The target is a PaaI family thioesterase from Bacillales, possibly a single domain of it: MLYQDAQRTDMLRKKALLNELYDNIERCSIEELELLKHLTNSLNKTRGSGFHFLGHSLGIEWVAENEAVMHLGLHNENRYGHAQGGALYTLADVTIAKQIIDKLPDDKNVYTLEMKMNYFKPGHGGQLHAKSSILHWGRKTVVGECDILDESEELVAKAIGTFYVARKRV

The starting binder is a nanobody, numbered sequentially along its chain: QVQLQESGGGLVQPGGSLRLSCAASGTGPELYSMGWYRQAPGKERELVASITRTLVTKYAESVEGRFTISRDNVKNTLYLQMNSLKPEDTAMYYCRDLNRSSWGQGTQVTVSS

Backbone model:
């Protein structure tokens, strides 16, 4: 396939995808359009930052090395309008990991080995706050915890996990 | 990538005010969660204030009520309004993009009695 023909093929495929997306978007409610807007904004944030699409799409934003907020909405709530349990798990995981990675040299990375979360009450409201702390910094492993609080500063969930520190692979 | 440049530091009397600015430049990337940090001689660097793109703010207890963080997303500029300054506020002040671990070069604030 000639290079110029490949570019034309990609342009035609992109056009077809855009037409399909346009038709789907026209059928959306206002609420569904706000969700799509959130998702496309999350793609833009991923391209412009070091934080992954899952975190952005869940509405996670950093407020400190050991603190994050997660905005609640259609993107991360269950059918009852409460924060989905897996979203809370991800919030805790990334908050602990950020506190660890921010203290590491650039040639090191952090991996979750295990994490347990206890859910104490439904997460609801406008946003939830995650606060992490390091319980033990070993040679190769770090033990951390994360509290997830509502806007009244009441505990919604708590995680504890073990993380592995290793050299980044080439 | 994003390049961060602090300005607005200087020498001021106790009770005075300063406004720090952090200008972001470079191709493409927009500012997300941003923070002001400070480091006094012999001390660890500490978070002073932070602000998310959605304008959620956090302040250190030592500065709450006296400092105000703000941002201009059109100009890609972060600000720290510092009022009622105390000698304890003397430090090198840095801005940081919390999403990219990018740091500025710092601007010195000196509050002398």
């Amino acid at each position: 396939m000639l290079y110029q023909d490949a570019q034309r093929t990609d342009m035609l495929r992109k056009k077809a995808l855009l037409n399909e997306l346009y038709d789907n978007i026209e059928r959306c409610s206002i609420e569904e359009l706000e969700l799509l807007k959130h998702l496309t904004n999350s793609l833009n944030k991923t391209r412009g930052s070091g934080f992954h699409f899952l975190g952005h799409s869940l509405g996670i934003e950093w407020v400190a090395e050991n603190e994050a907020v997660m905005h609640l909405g259609l993107h991360n709530e269950n059918r009852y309008g409460h924060a989905q349990g897996g979203a809370l798990y991800t919030l805790a995981d990334v908050t602990i990991a950020k506190q660890i990675i921010d203290k590491l040299p650039d040639d090191k990375n952090v991996y979750t080995l295990e994490m347990k979360m206890n859910y104490f009450k439904p997460g609801h409201g406008g946003q939830l706050h995650a606060k992490s702390s390091i319980l033990h910094w070993g040679r190769k492993t770090v033990v951390g915890e994360c509290d997830i609080l509502d806007e009244s500063e009441e505990l919604v969930a708590k995680a504890i996990g073990t993380f592995y520190v290793a050299r980044k692979r080439v | 990538q994003v390049q961060l440049q602090e300005s607005g530091g200087g020498l001021v009397q106790p009770g005075g005010s300063l406004r720090l600015s952090c200008a972001a430049s470079g191709t493409g990337p927009e500012l997300y969660s941003m923070g002001w940090y400070r480091q006094a001689p012999g001390k660890e660097r500490e978070l002073v204030a932070s602000i998310t793109r959605t304008l959620v703010t956090k302040y250190a207890e030592s500065v709450e009520g006296r400092f105000t963080i703000s941002r201009d997303n059109v100009k890609n500029t972060l600000y720290l309004q510092m009022n009622s300054l105390k000698p304890e506020d003397t430090a090198m002040y840095y801005c940081r993009d919390l999403n990219r671990s990018s740091w500025g070069q710092g601007t010195q604030v000196t509050v002398s009695s």

The site centres on an acidic strand of the target, from Glu61 to the loop residue Glu65, which the nanobody meets with all three of its CDR loops. Nearby lie the target's Lys45, Gly48 and Ser49, and a helix bearing Lys98 and Asp102. Every structure here, and every gain, loss or tie, is a computational estimate, not a measurement. Each candidate is compared with the baseline, the best design so far.

## Candidate 1

Is complex formation favoured or disfavoured by aspartate in place of Ser50, in CDR2? Strongly disfavoured, by prediction. Serine hydrogen-bonds to the backbone of the target's Val63, whereas the aspartate version finds no reliable docking position. A larger, charged side chain probably sits poorly so close against this strand.

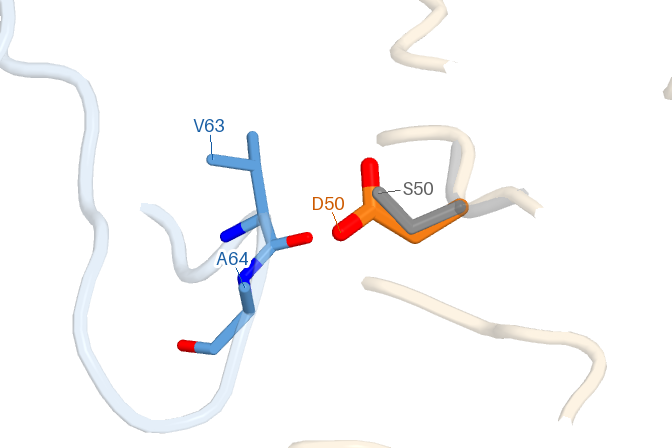
Aspartate in place of Ser50, overlaid on the earlier pose near the target's Val63 and Ala64, with the old side chain gray, the new orange and target residues blue. In every panel, a dashed line is a polar contact in that particular model; the discussion ignores those that don't recur across predictions.

## Candidate 2

What is aspartate in place of Asn99, in CDR3, likely to do to binding? The prediction is a large gain. Asparagine simply rests against the target's Ser49; aspartate hydrogen-bonds to it, and the binder's Ser101 gains a hydrogen bond to the target's Lys98. That lysine may also welcome a negative charge nearby. This becomes the baseline.

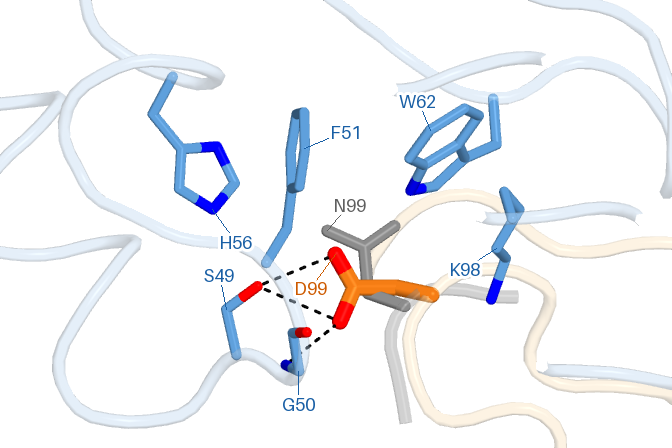
Aspartate in place of Asn99, with the target's Ser49, Gly50 and Lys98.

## Candidate 3

Stronger binder, weaker binder or no change: where do leucine in place of Tyr32, asparagine in place of Thr54 and aspartate in place of Ser101 belong? Much weaker, as modelled. No dependable complex emerges. The original residues reach the target's Lys45 and Ser49, Glu61 and His71, and Lys98 and Asp102, respectively, so three patches change and none can be singled out.

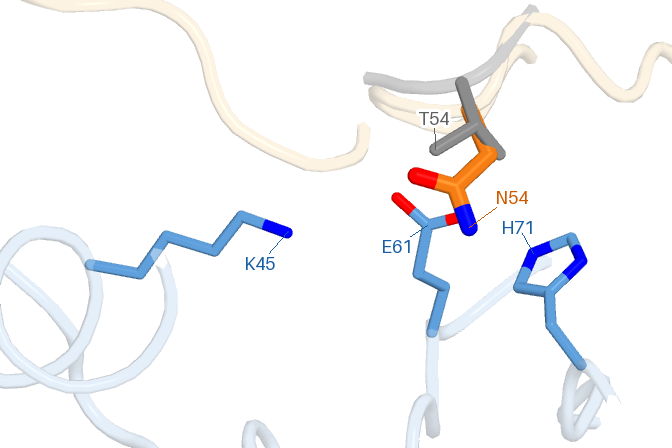
Asparagine in place of Thr54, overlaid on the earlier pose near the target's Glu61 and His71.

## Candidate 4

Would the nanobody bind better or worse with tyrosine in place of Ser50, proline in place of Asp99 and threonine in place of Ser101? Far worse, the prediction suggests, with its placement uncertain. Tyrosine may crowd the target's Val63, and proline cannot make aspartate's hydrogen bond to the target's Ser49.

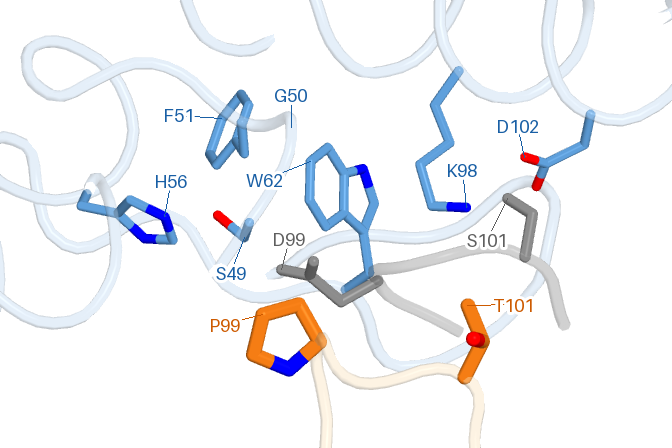
Proline in place of Asp99 and threonine in place of Ser101, near the target's Ser49, Lys98 and Asp102.

## Candidate 5

Does the complex gain or lose from asparagine in place of both Tyr32 and Ser33, in CDR1, with serine in place of Thr54? It is predicted to gain. Asn32 trades packing on the target's Lys45 and Ser49 for a hydrogen bond to the Gly48 backbone. Asn33 lies against the target's Glu61 and Trp62, giving up serine's hydrogen bond, while Ser54 preserves threonine's bonds to Glu61 and His71. Which substitution helps is unclear, and all three enter the baseline.

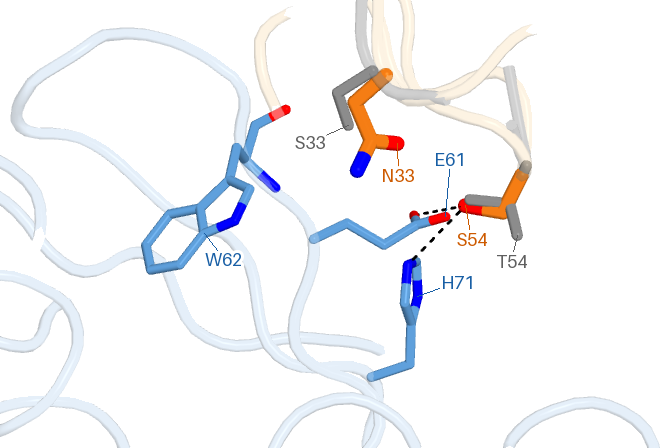
Serine in place of Thr54 and asparagine in place of Ser33, beside the target's Glu61, Trp62 and His71.

## Candidate 6

What should we expect from asparagine back in place of Asp99? A steep drop in predicted binding, with no convincing pose. In this baseline, aspartate only leans on the target's Ser49 and Trp62. Since the two side chains have nearly the same shape, the charge probably matters.

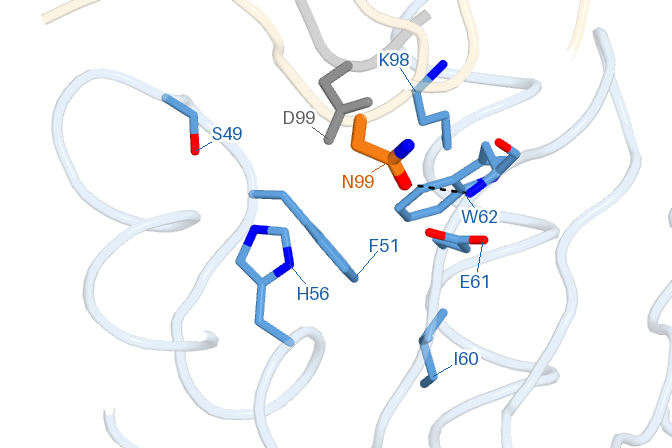
Asparagine in place of Asp99, near the target's Ser49, Trp62 and Lys98.

## Candidate 7

Take phenylalanine in place of Ser50, tyrosine in place of Thr52, aspartate in place of Ser54 and glutamate in place of Asp99: stronger, weaker or unchanged? Much weaker by computation, and not reliably docked. Three small hydroxyl residues that bond to the target's Val63, Glu61 and His71 disappear together, so this says little about glutamate at 99.

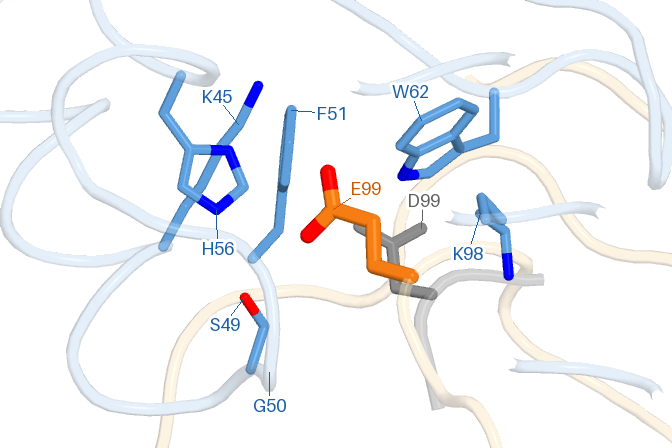
Glutamate in place of Asp99, near the target's Ser49, Trp62 and Lys98.

## Candidate 8

Is binding better or worse with histidine in place of Ser50, glutamate in place of Ser54, asparagine in place of Val56 and lysine in place of Leu98? Far worse, according to the model. The nanobody docks differently: Glu54 leaves the target's Glu61 and His71 for Ser49, Phe51, Trp62 and Lys98, and Asn56 grazes Asp102. The binder's positions 50 and 98, formerly against the target's Val63, hold nothing steadily.

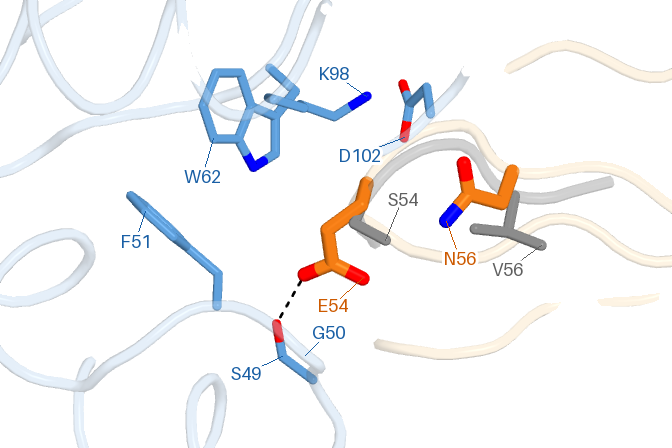
Glutamate in place of Ser54 and asparagine in place of Val56, near the target's Ser49, Trp62 and Asp102, with the old binder overlaid on the new pose.

## Candidate 9

Is association favoured by asparagine in place of Gly28, tyrosine in place of Asn32, serine in place of Asn33 and glutamate in place of Arg53? Yes, the prediction favours it. Glu53 forms a salt bridge with the target's Lys45, where arginine offered a like charge, although it now sits near the acidic Glu61. Tyr32 hydrogen-bonds to the backbone of the target's Lys45 and Ser49, Ser33 regains its bond to Trp62, and Asn28 just brushes Gly48. The salt bridge is a plausible but untested cause. All four join the baseline.

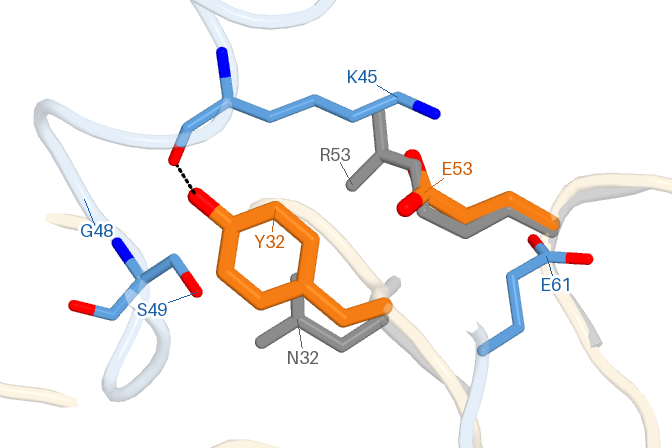
Tyrosine in place of Asn32 and glutamate in place of Arg53, with the target's Lys45, Gly48, Ser49 and Glu61.

## Candidate 10

How is valine in place of Arg96 likely to affect binding? Hardly at all, by prediction. Salt bridges to the target's Glu65 and Asp102 vanish, and valine makes no lasting contact. Perhaps the bridges barely repay the cost of shedding water, or a new bond from the binder's Tyr37 to the Glu65 backbone compensates. The baseline keeps arginine.

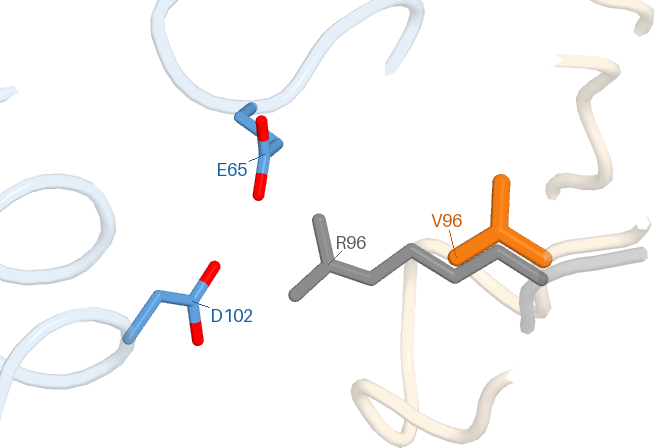
Valine in place of Arg96, near the target's Glu65 and Asp102.

## Candidate 11

How would you sort arginine in place of both Ser33 and Glu53, with lysine in place of Arg100? The model makes it a much weaker binder, without a trustworthy pose. Arg53 cannot pair with the target's Lys45, but earlier baselines tolerate it. Suspicion therefore also falls on bulk against the target's Trp62 and on losing Arg100's bond to the Gly48 backbone.

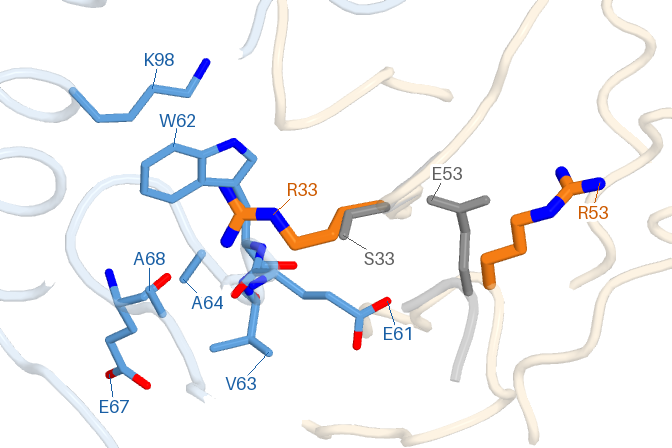
Arginine in place of Glu53 and Ser33, overlaid on the earlier pose near the target's Glu61, Trp62 and Val63.

## Candidate 12

With aspartate in place of Ser54, tryptophan in place of Arg96, glutamine in place of Leu98 and lysine in place of Arg100, would the nanobody hold its target more or less tightly? Much less tightly, as computed. The pose shifts. Asp54 pairs with the target's Lys45 but loses His71 and sits by the like-charged Glu61. Trp96 covers the target's Val63 to Glu65, Gln98 loses Val63, and Lys100 leaves Gly48 for Asp106, close to the positive Lys168. The new salt bridges apparently cannot offset the losses.

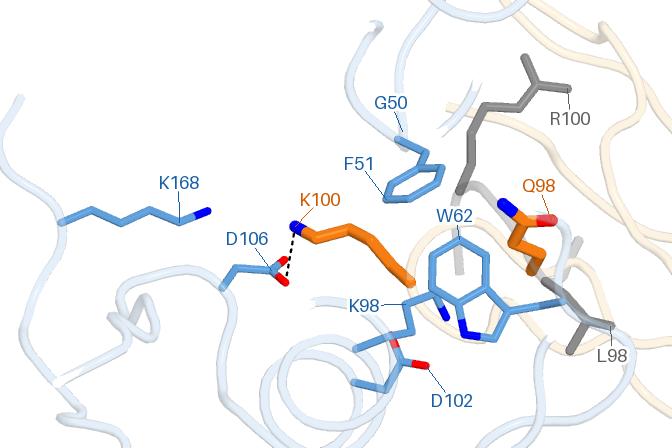
Glutamine in place of Leu98 and lysine in place of Arg100, with the target's Trp62, Asp106 and Lys168.

## Candidate 13

Is the complex favoured or disfavoured by arginine in place of Ser50? Heavily disfavoured, in the prediction. Arginine still hydrogen-bonds to the target's Val63 backbone, while the binder's Lys58 loses its packing on Ala64 and Glu67. These changes hardly explain so large a fall. Every replacement tried here is bigger than serine, which suggests limited room.

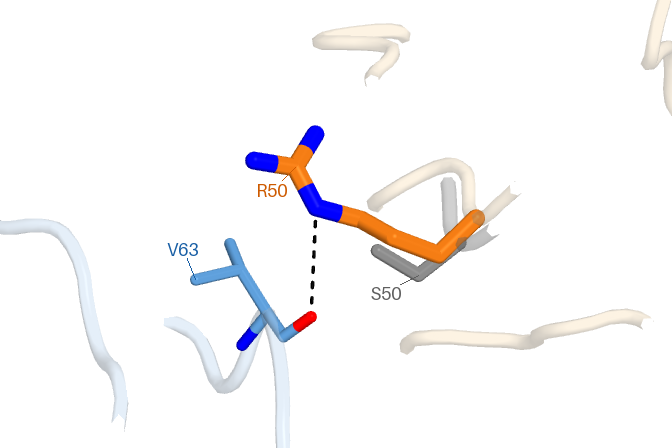
Arginine in place of Ser50, beside the target's Val63.

## Candidate 14

What is the likely effect of tryptophan in place of Tyr32, histidine in place of Arg96, lysine in place of Leu98 and glycine in place of Asp99? A sharp loss of predicted binding. Tryptophan covers the same patch as tyrosine without its hydrogen bonds, and histidine makes no stable contact. Lysine loses the target's Val63, and glycine gives up the bonds to Ser49, Gly50 and Lys98. Several losses probably add up.

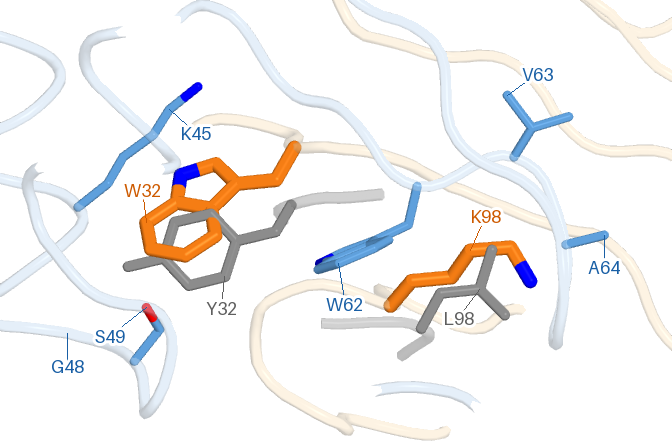
Tryptophan in place of Tyr32 and lysine in place of Leu98, near the target's Lys45, Ser49 and Trp62.

## Candidate 15

Stronger, weaker or the same with phenylalanine in place of Ser33, tyrosine in place of Ser54 and methionine in place of Ser101? Far weaker, we are led to expect, and the docking is unresolved. These serines hydrogen-bond to the target's Trp62, Glu61 and His71, and Lys98 and Asp102. Bulky replacements may not fit such close polar contacts.

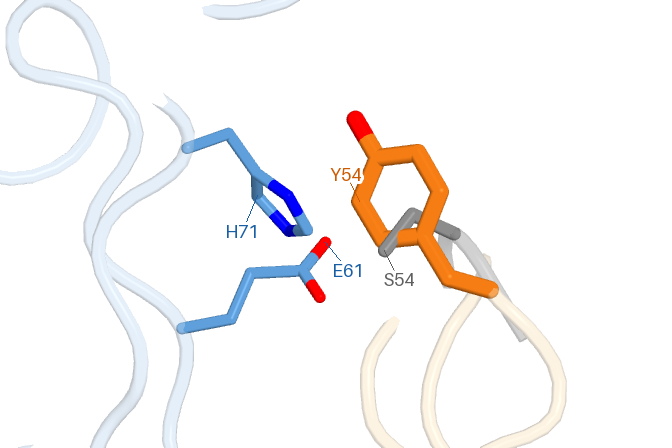
Tyrosine in place of Ser54, near the target's Glu61 and His71.

## Candidate 16

Would binding improve with threonine in place of Ser54, tyrosine in place of Leu98, and leucine in place of both Asp99 and Arg100? No, it is predicted to be worse. Threonine keeps serine's bonds, tyrosine adds one to the target's Val63 backbone, and Leu99 nestles against Ser49, Phe51 and Trp62. However, the binder's positions 32, 99 and 100 all lose hydrogen bonds to the target's Lys45 to Gly50 stretch. Extra hydrophobic contact seems a poor exchange.

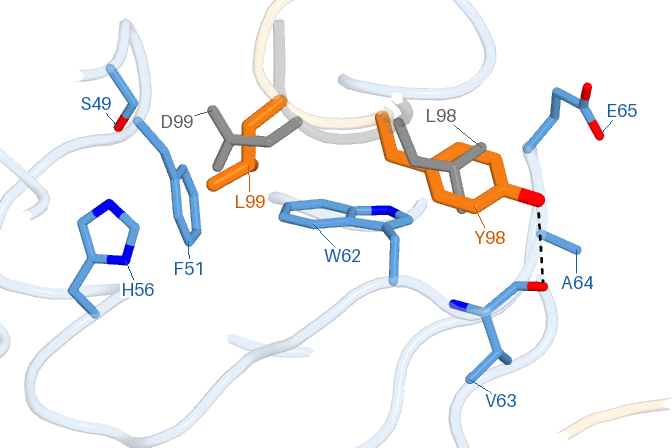
Leucine in place of Asp99 and tyrosine in place of Leu98, with the target's Ser49, Phe51, Trp62 and Val63.

## Candidate 17

Is complex formation helped or hindered by tyrosine in place of Ser33, arginine in place of Ser54, isoleucine in place of Val56 and aspartate in place of Ser101? Greatly hindered, by prediction, with no credible pose. Val56 only skims the target, so the serines are likelier explanations: two give way to bulky residues, and Asp101 would face the target's like-charged Asp102.

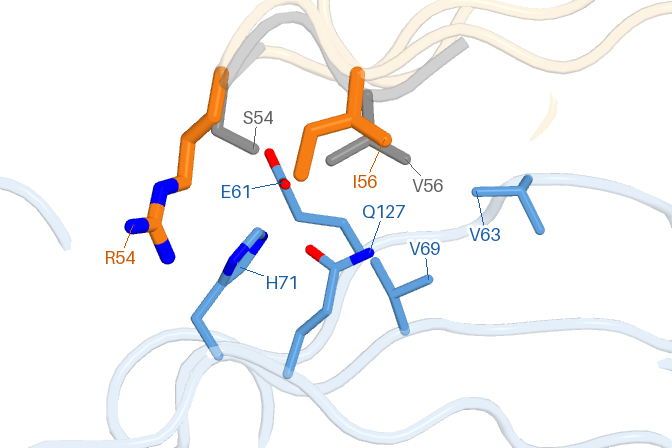
Arginine in place of Ser54 and isoleucine in place of Val56, overlaid on the earlier pose near the target's Glu61, Val69 and His71.

## What the target wants

The best design is candidate 9, which differs from the start by Asn28, Glu53, Ser54 and Asp99. It has a confidently modelled interface and far better predicted binding.

Its sequence is: QVQLQESGGGLVQPGGSLRLSCAASGTNPELYSMGWYRQAPGKERELVASITESLVTKYAESVEGRFTISRDNVKNTLYLQMNSLKPEDTAMYYCRDLDRSSWGQGTQVTVSS

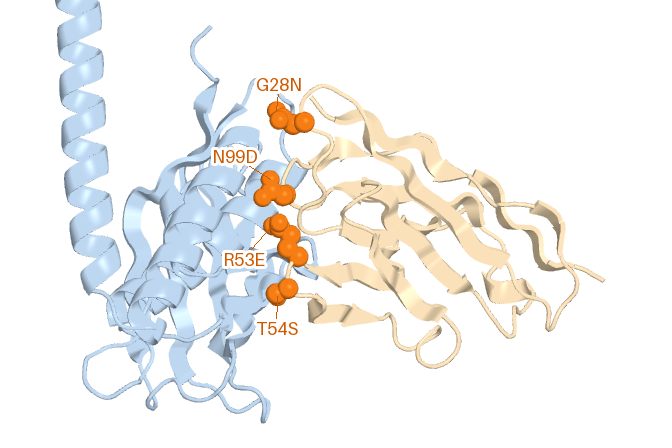
The final complex, with the target pale blue, the binder pale orange and side chains that differ from the start as orange spheres.

The predictions most clearly favour two binder residues, each tested alone: aspartate at 99, by the target's Ser49 and Lys98, and a small serine at 50, against the Val63 backbone. The salt bridges of the binder's Arg96, also tested alone, appear dispensable.

The other preferences rest on grouped substitutions. They point to compact polar residues at the binder's positions 33, 52 and 54, along the target's Glu61, Trp62 and His71, and serine at 101, by Lys98 and Asp102. They also favour leucine at 98 over the target's Trp62 and Val63, glutamate at 53 opposite Lys45, and hydrogen-bonding side chains at 32 and 100 near Gly48.

The predictions discourage bulk or charge at 50, large replacements for the other interface serines, and trading CDR3's hydrogen bonds for hydrophobic packing.